# Mutating an antibody Fv against a peptidoglycan binding-like domain

The target, from a Xanthomonadaceae protein with a peptidoglycan binding-like domain: MEPSSKAKPVTEGRSADALKLLIMRVQAALYSKGYDPGAIDGTLSPQTQSALRMFQLAHGIRATGTMTTPTLDALGVRL

The starting Fv: VH: EVQLVESGGGLVQPGGSLKLSCAASGFTFSSYTIHWVRQASGKGLEWVGRISPQAFGAATAYAASMRGRLTISRDDSKNTAFLQMNSLKSDDTAMYYCVIEFQNTLDQWGQGTLVTVSS VL: DIVMTQSPLSLSVTPGEPASISCRSSQSLLTFDGYNQLEWYLQKPGQSPQPLIYLASNRASGVPDRFSGSGSGTDFTLKIIRVEAEDAGTYYCMQGDDVPLTFGQGTRLEIK

Backbone model:
């Protein structure tokens, strides 16, 4: 059961294009590791968040579905 | 309903060992990450470690202060998680909780089992 | 380890009045996709902890709307707009960004 409301991500001061590209790199890395994030479109869709959680569970990382530092490290995605 | 019941606590001498159990019911135990968190009397909460679902390799993580002395395991056929503690010290005296991670929180906590390390 | 520091460590509040608890982390909890990995828990006297807030501002299931969380990066606040007697207990912030997961030292809330 999903919460009735969810905090919007804090994006102030960040380039929208740079964030979109980073998300696409995360999505591509998930595919290369055998996970299905859905479209590689730079959107943190529910399917991308689910793929992140599955990856996190398999790597002993807290399964937040978000792009935490240890998650990016394990995916090999550099800023 | 969802229940977690810890057991296996008690009095042990320094250098001794204990194995704590966390018996679960009311949900699909095999699908969830289980955490252990402890609390010394009158003190705050301290995360001990966790174990992911077996389907994801039962990956574990531990607090640095506990590394090498603890093993977290699970037996999904018995709906039970375990915390094996070795080389116990007096500062390991605490209430030990097992906790289900659900919906981005440490959601359901057991009532705890008390471990006392005293000579 | 990420150090979590709460203030105040204790407060006493008259029923119906607001309460505010601060939590500071030794490094940013804001993920690269913009989520603050900060949670709040309440431990009522004689009970196990229960979740209140996740991702800095989302209320956990069943938590009354008088509880709200805010903040970003390293500075976070839990507010109760009208404190009730059942809100007594110790409040903990916790960071969920990196291993080991770490808690603040706790804030004891007493109801006058």
């Amino acid at each position: 059961m999903e919460p009735s409301s969810k905090a919007k991500p804090v994006t102030e001061g960040r380039s929208a294009d740079a964030l979109k590209l980073l998300i696409m790199r995360v999505q591509a890395a998930l595919y290369s590791k055998g996970y299905d994030p859905g479209a590689i479109d730079g959107t943190l869709s529910p399917q991308t968040q689910s793929a992140l959680r599955m990856f996190q569970l398999a790597h002993g990382i807290r399964a937040t579905g978000t792009m935490t530092t240890p998650t990016l490290d394990a995916l090999g995605v550099r800023l | 309903e969802v229940q977690l019941v810890e057991s296996g606590g008690g009095l042990v001498q320094p250098g001794g060992s204990l194995k704590l159990s966390c018996a679960a019911s009311g949900f699909t135990f095999s699908s969830y990450t289980i955490h252990w968190v402890r609390q010394a009397s009158g003190k705050g909460l301290e995360w001990v470690g966790r174990i992911s679902p077996q389907a994801f390799g039962a990956a574990t993580a531990y607090a640095a202060s506990m590394r090498g002395r603890l093993t977290i395991s699970r037996d999904d056929s018995k709906n039970t998680a375990f915390l094996q503690m070795n080389s116990l010290k007096s500062d390991d005296t605490a209430m030990y909780y097992c906790v289900i991670e659900f919906q981005n929180t440490l959601d359901q906590w057991g009532q705890g089992t008390l471990v006392t390390v005293s000579s | 380890d990420i150090v979590m520091t709460q203030s105040p460590l204790s407060l006493s509040v008259t029923p119906g009045e607001p309460a505010s608890i601060s939590c500071r982390s030794s490094q940013s909890l804001l993920t690269f996709d913009g989520y603050n990995q900060l949670e709040w828990y309440l431990q009522k006297p004689g009970q196990s902890p229960q979740p209140l807030i996740y991702l800095a501002s989302n209320r956990a299931s069943g938590v009354p709307d008088r509880f709200s969380g805010s903040g970003s990066g390293t500075d976070f606040t839990l507010k109760i707009i009208r404190v009730e007697a059942e809100d007594a207990g110790t409040y903990y912030c916790m960071q969920g960004d990196d291993v080991p997961l770490t808690f603040g030292q706790g804030t004891r809330l007493e109801i006058k």

The site centers on the target's G60–T68 loop and its neighboring helices. At the start, CDR-H2 meets M54, L57, G60 and I61, while CDR-L1 lies against T66–T68 and reaches L22. Binder residues are labeled VH or VL, target residues are unlabeled, and numbering is sequential along each chain.

All structures and binding effects here come from computation, so treat them as informed guesses rather than measurements. Each variant is compared with the parent, the best design so far.

## VL Y54→M

Following VL Y54→M, the complex shows weaker predicted binding. The framework tyrosine only grazes P3, yet the methionine variant cannot be placed reliably. So faint a contact hardly explains the loss.

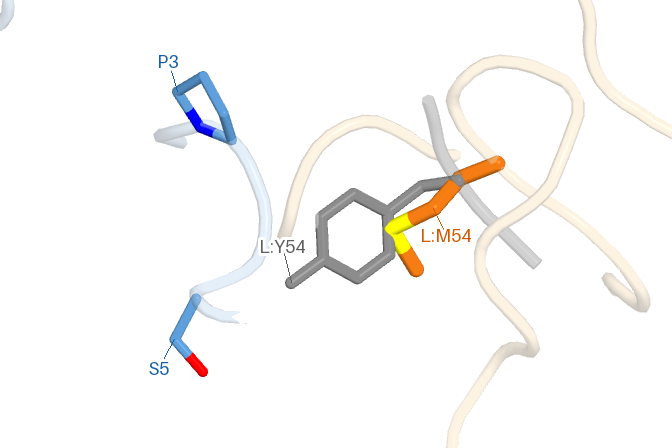
VL Y54→M near P3 and S5, with the old side chain gray, the new one orange and the target blue. Throughout, dashed lines are the polar contacts of just the one model drawn; only those that persist from model to model count as bonds in the text.

## VH E101→D

The VH E101→D variant is predicted to bind about as tightly as the parent, which stays. The CDR-H3 glutamate brushes R62 and A63. Aspartate packs against R62 and forms a salt bridge, but VL L101 loses its R62 contact, perhaps canceling the benefit.

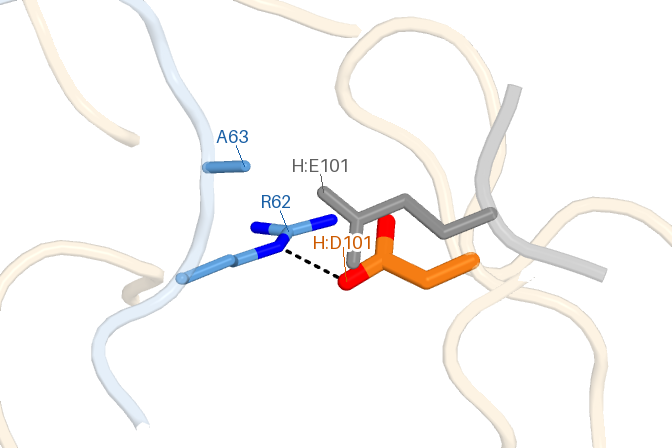
VH E101→D beside R62 and A63.

## VL F32→L

Here's my read on VL F32→L: a predicted gain in affinity, and a new parent. Leucine keeps this CDR-L1 position against L79 but gives up L22 and a backbone hydrogen bond to R14. Meanwhile, VH E101 settles against R62 and VH N104 against T64. The smaller hydrophobe may let the whole Fv seat better.

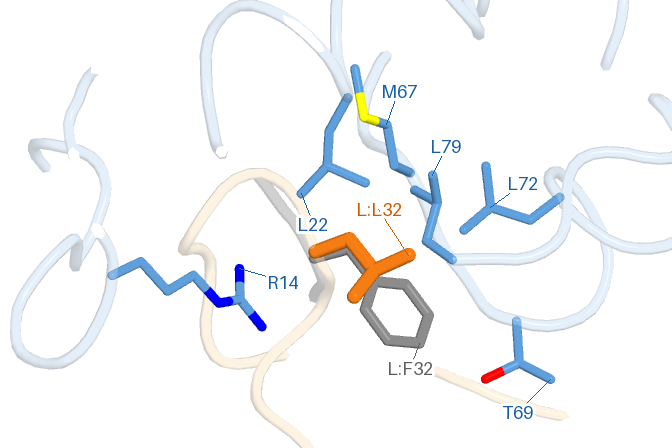
VL F32→L with R14, L22, M67 and L79.

## VH N104→R + VL L30→V + VL D33→N

If VH N104→R + VL L30→V + VL D33→N is tested, it is expected to fall far behind the parent. In the parent, VH N104 hydrogen-bonds to R62 through its own backbone, VL L30 touches V10, and VL D33 bonds to the M67 backbone beside L44 and T66. The variant has no dependable pose, and no single mutation can be blamed.

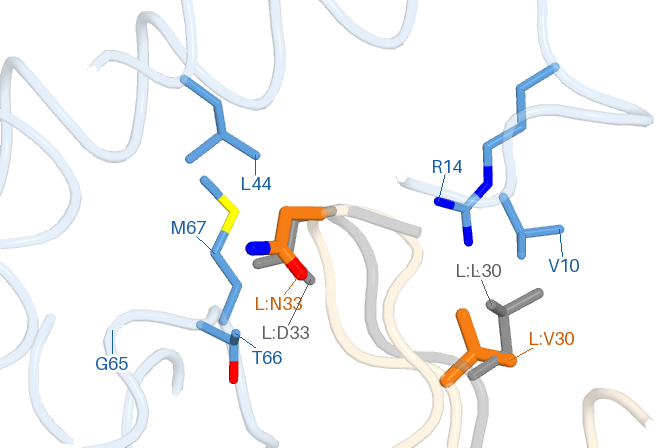
VL D33→N and VL L30→V, overlaid on the parent's pose near V10, L44, T66 and M67.

## VH R50→K

With VH R50→K, binding is expected to drop sharply. The CDR-H2 arginine hydrogen-bonds to the G60 backbone and lies against I61 and R62. Lysine bonds to the G60 and I61 backbones but packs only on G60. CDR-H3 also loses its hydrogen bonds to R62 and A63, so keeping the charge seems insufficient to preserve the arrangement.

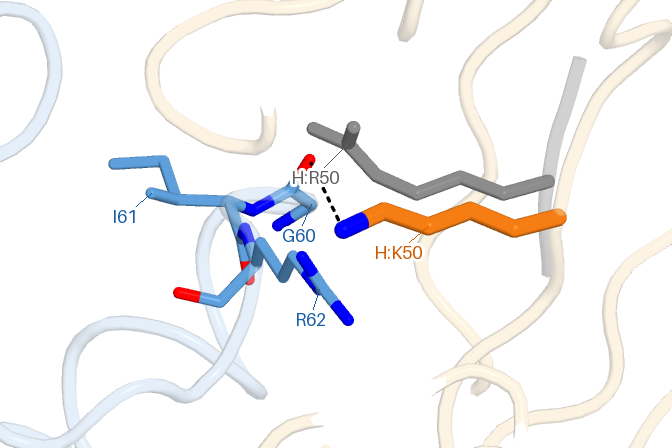
VH R50→K beside G60, I61 and R62.

## VL D98→E

Following VL D98→E, predicted binding is much weaker. Both acids rest against T69 from CDR-L3, so the contacts don't explain the penalty.

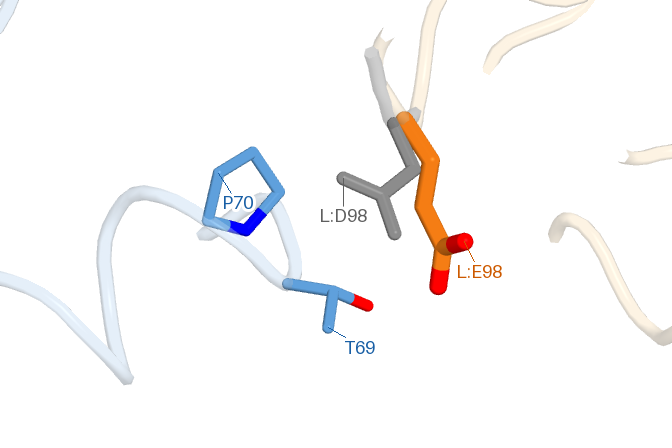
VL D98→E beside T69 and P70.

## VH F102→R

The VH F102→R variant is predicted to bind more tightly and becomes the parent. Neither side chain at this CDR-H3 position touches the target consistently, so any benefit is presumably indirect.

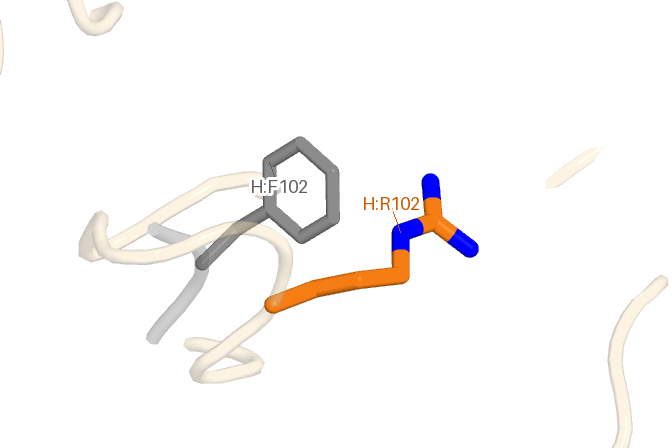
VH F102→R, with no target residue close enough to draw.

## VL S28→A + VL L32→A + VL D97→K

My read on VL S28→A + VL L32→A + VL D97→K is a large predicted loss. In the parent, VL S28 touches P9, VL L32 now nestles among V10, L22, I23 and M67, and VL D97 hydrogen-bonds to T69. No reliable pose emerges for the variant. Shrinking the hydrophobe and reversing the charge are both plausible causes.

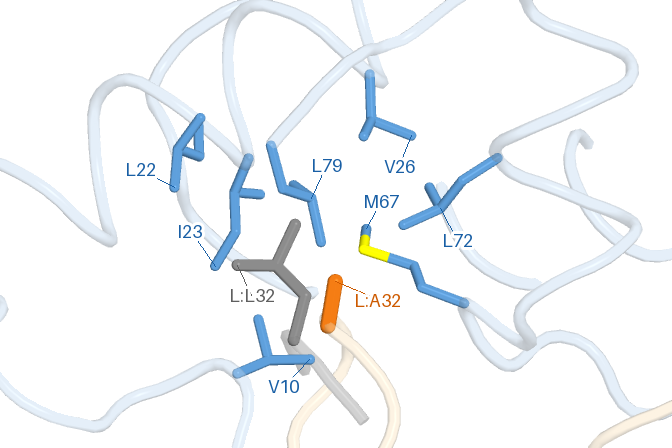
VL L32→A, overlaid on the parent's pose among V10, L22, I23 and M67.

## VL D97→Y

On its own, VL D97→Y is expected to finish far behind the parent. Tyrosine keeps the hydrogen bonds to T69 and adds packing along T68–P70. However, the pose shifts, VL L32 leaves I23 and VH P53 leaves L57. The ring may fit only by displacing the binder.

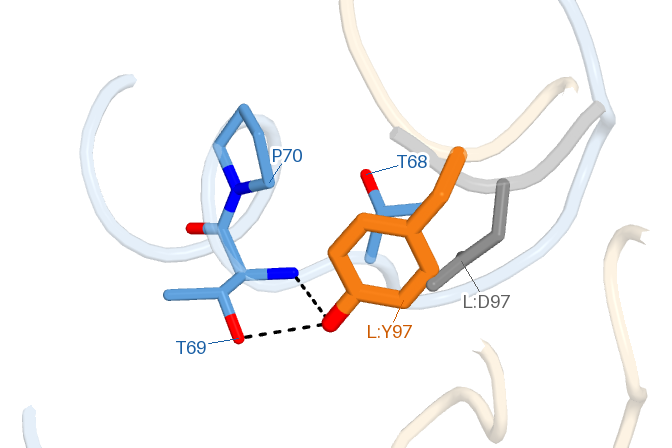
VL D97→Y against T68, T69 and P70.

## VL T31→S + VL D97→L + VL D98→E

With VL T31→S + VL D97→L + VL D98→E, binding is expected to fall steeply. VL S31 trades M67 for T68, VL L97 packs on T68 and P70 without bonding to T69, and VL E98 only grazes P70. The binder shifts, breaking VH S52's hydrogen bond to L57. VL D98→E is already costly alone, so the other mutations are hard to judge.

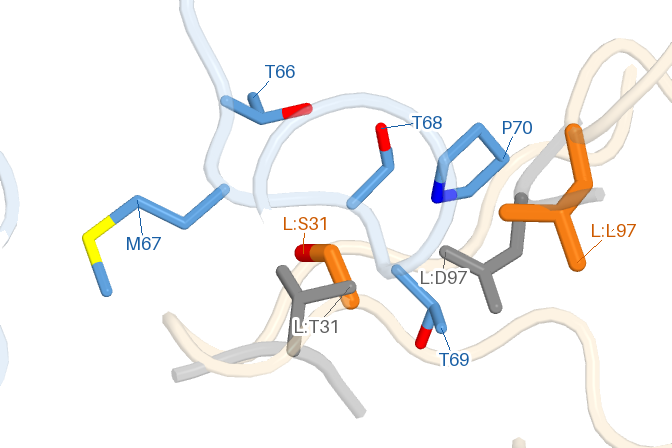
VL T31→S and VL D97→L along T66–P70.

## VH R50→H

Following VH R50→H, predicted binding improves, and this variant becomes the parent. Histidine keeps the G60 backbone bond while releasing I61 and R62. VL L32 gains L19 and a backbone bond with M67, although VL D97 loses its bond to the T69 backbone. Lysine also releases I61 and R62, so the difference may lie in how CDR-L1 settles.

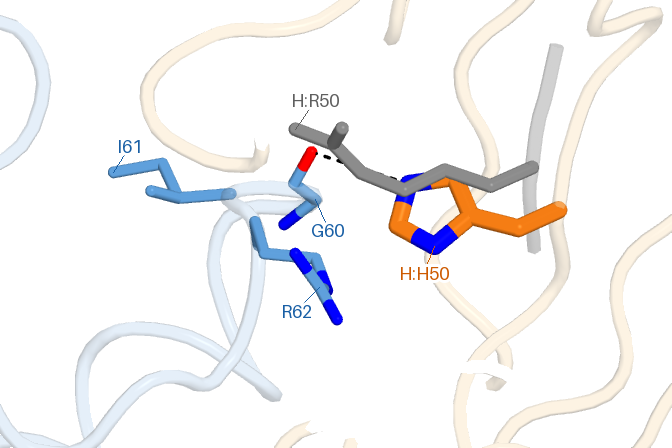
VH R50→H beside G60, I61 and R62.

## VL D97→W

The VL D97→W variant is predicted to bind far less tightly than the parent. Aspartate here rests on T68, whereas tryptophan spreads across T68–P70. VL L32 loses L19, VL Q37 loses T68, and VL G96 loses its backbone bond to R62. As with tyrosine, bulk appears to cost contacts elsewhere.

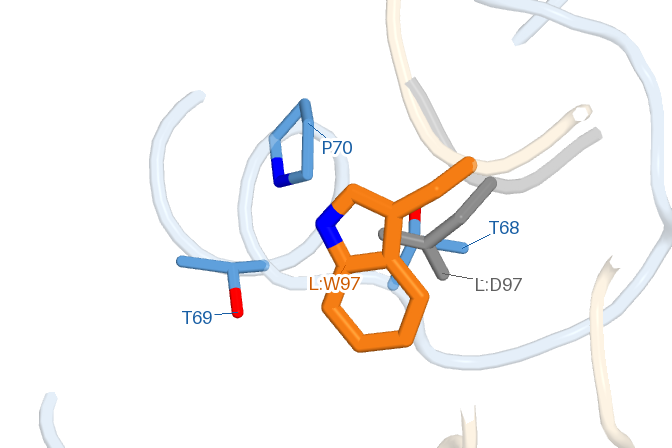
VL D97→W against T68, T69 and P70.

## VL M94→E

My read on VL M94→E is a large drop in predicted affinity. The CDR-L3 methionine barely reaches R62. Glutamate forms a salt bridge with it, but VL G96 loses its bond to that arginine. Burying another acid in this region may cost more than the bridge returns.

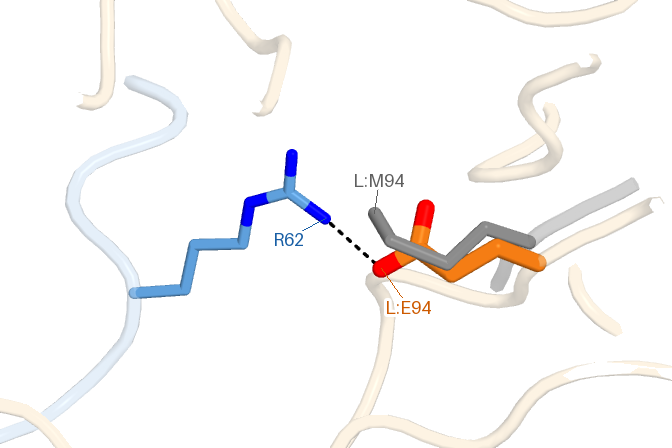
VL M94→E beside R62.

## VL D33→L

If VL D33→L is tested, it should trail the parent badly in predicted binding. Aspartate fits against L44, T66 and M67 and hydrogen-bonds to the M67 backbone. Leucine's side chain cannot make that bond, which may be why the variant finds no convincing pose.

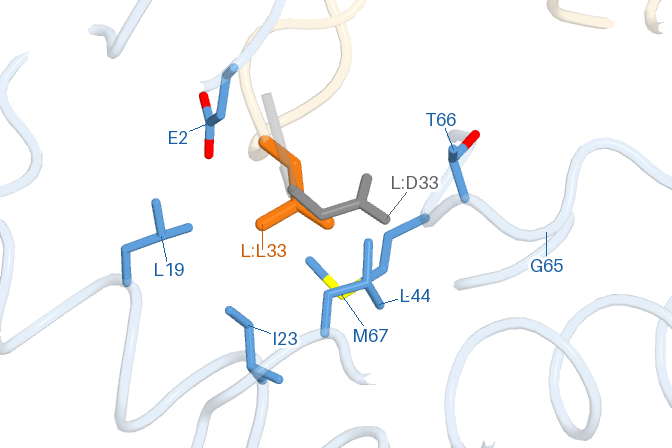
VL D33→L near L44, T66 and M67.

## VH H50→R + VL V99→L + VL P100→Q

With VH H50→R + VL V99→L + VL P100→Q, binding is expected to increase, and all of these mutations carry forward. The restored arginine keeps the G60 bond and regains I61 and R62. In CDR-L3, VL L99 packs on I61, where valine only skimmed G60 and R62, and VL D97 again bonds to T69. Neither VL P100 nor VL Q100 makes steady contact. Since histidine beat arginine earlier, the combination may be what matters.

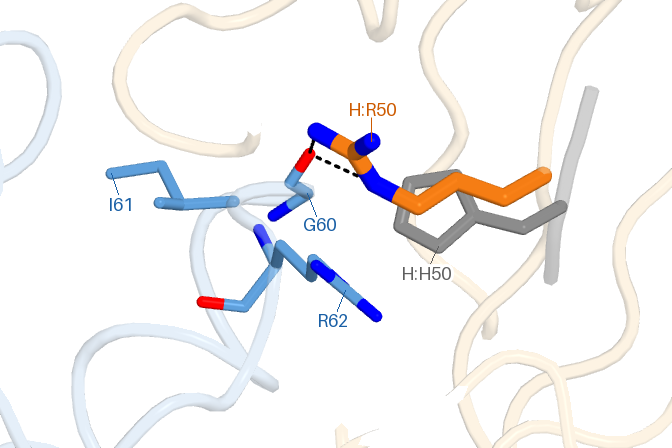
VH H50→R beside G60, I61 and R62.

## VL L99→R

Following VL L99→R, predicted binding is essentially unchanged, so leucine stays. Arginine's long side chain preserves the I61 packing and adds a hydrogen bond to the H59 backbone, apparently for no net benefit.

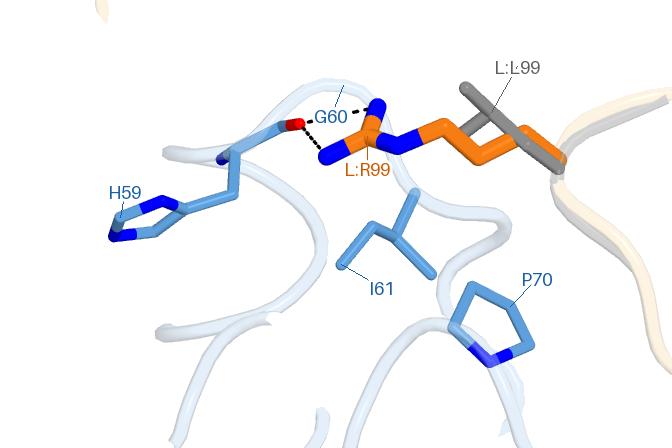
VL L99→R beside H59, G60 and I61.

## VL L30→A

The VL L30→A variant is predicted to bind about as well as the parent, which is kept. Leucine skims V10 and T11, and alanine skims P9, suggesting that this side chain contributes little.

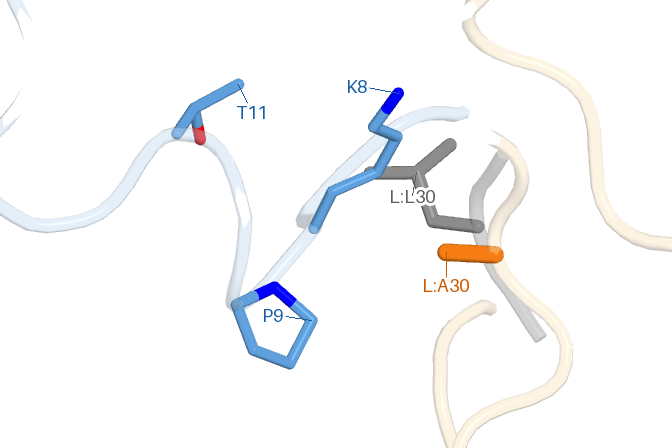
VL L30→A near K8, P9 and T11.

## VL L32→I

My read on VL L32→I is no real difference in predicted affinity, so the parent stands. Isoleucine keeps leucine's contacts with L22, I23 and M67 and adds V10 and L79. This hydrophobic patch seems to accept either shape.

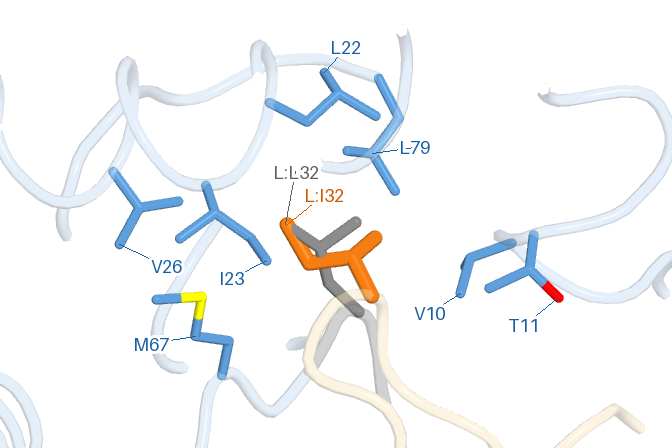
VL L32→I among V10, L22, I23, M67 and L79.

## The final design

The best design overall carries VH F102→R + VL F32→L + VL V99→L + VL P100→Q, with VH R50 restored. It has a confidently modeled interface and is predicted to bind far better than the start.

Its sequence: VH: EVQLVESGGGLVQPGGSLKLSCAASGFTFSSYTIHWVRQASGKGLEWVGRISPQAFGAATAYAASMRGRLTISRDDSKNTAFLQMNSLKSDDTAMYYCVIERQNTLDQWGQGTLVTVSS VL: DIVMTQSPLSLSVTPGEPASISCRSSQSLLTLDGYNQLEWYLQKPGQSPQPLIYLASNRASGVPDRFSGSGSGTDFTLKIIRVEAEDAGTYYCMQGDDLQLTFGQGTRLEIK

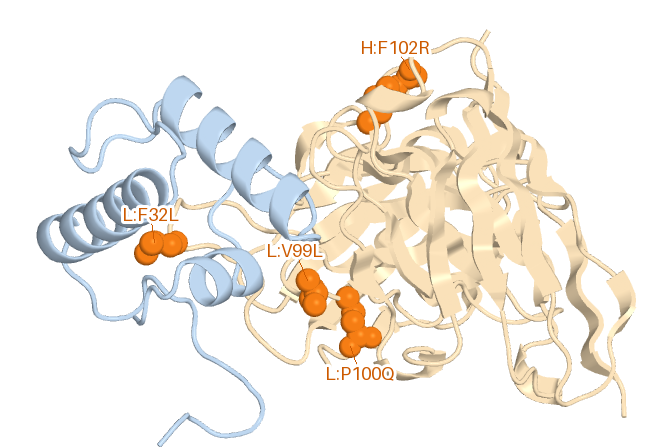
The final complex, with the target pale blue, the binder pale orange and side chains that differ from the start as orange spheres.

## What this target wants

The predictions favor polar partners for the G60–T68 loop, with hydrophobic packing on either side. VL D33 bonds to the M67 backbone, VL Q37 to T66, and VL D97 to neighboring T69. VL E39 and VH E101 form salt bridges with R62. The G60 backbone takes a hydrogen bond from VH position 50, where arginine or histidine is favored over lysine.

On one side, L22, I23 and M67 suit leucine or isoleucine at VL 32. On the other, VH F56 covers M54 and L57, while leucine or arginine at VL 99 packs on I61. Away from direct contact, arginine is favored over phenylalanine at VH 102.

The predictions argue against aromatics at VL 97, leucine at VL 33, glutamate at VL 94 or VL 98, and methionine at VL 54. A new contact is worth judging by what it displaces, since extra packing and salt bridges often bring no predicted gain here.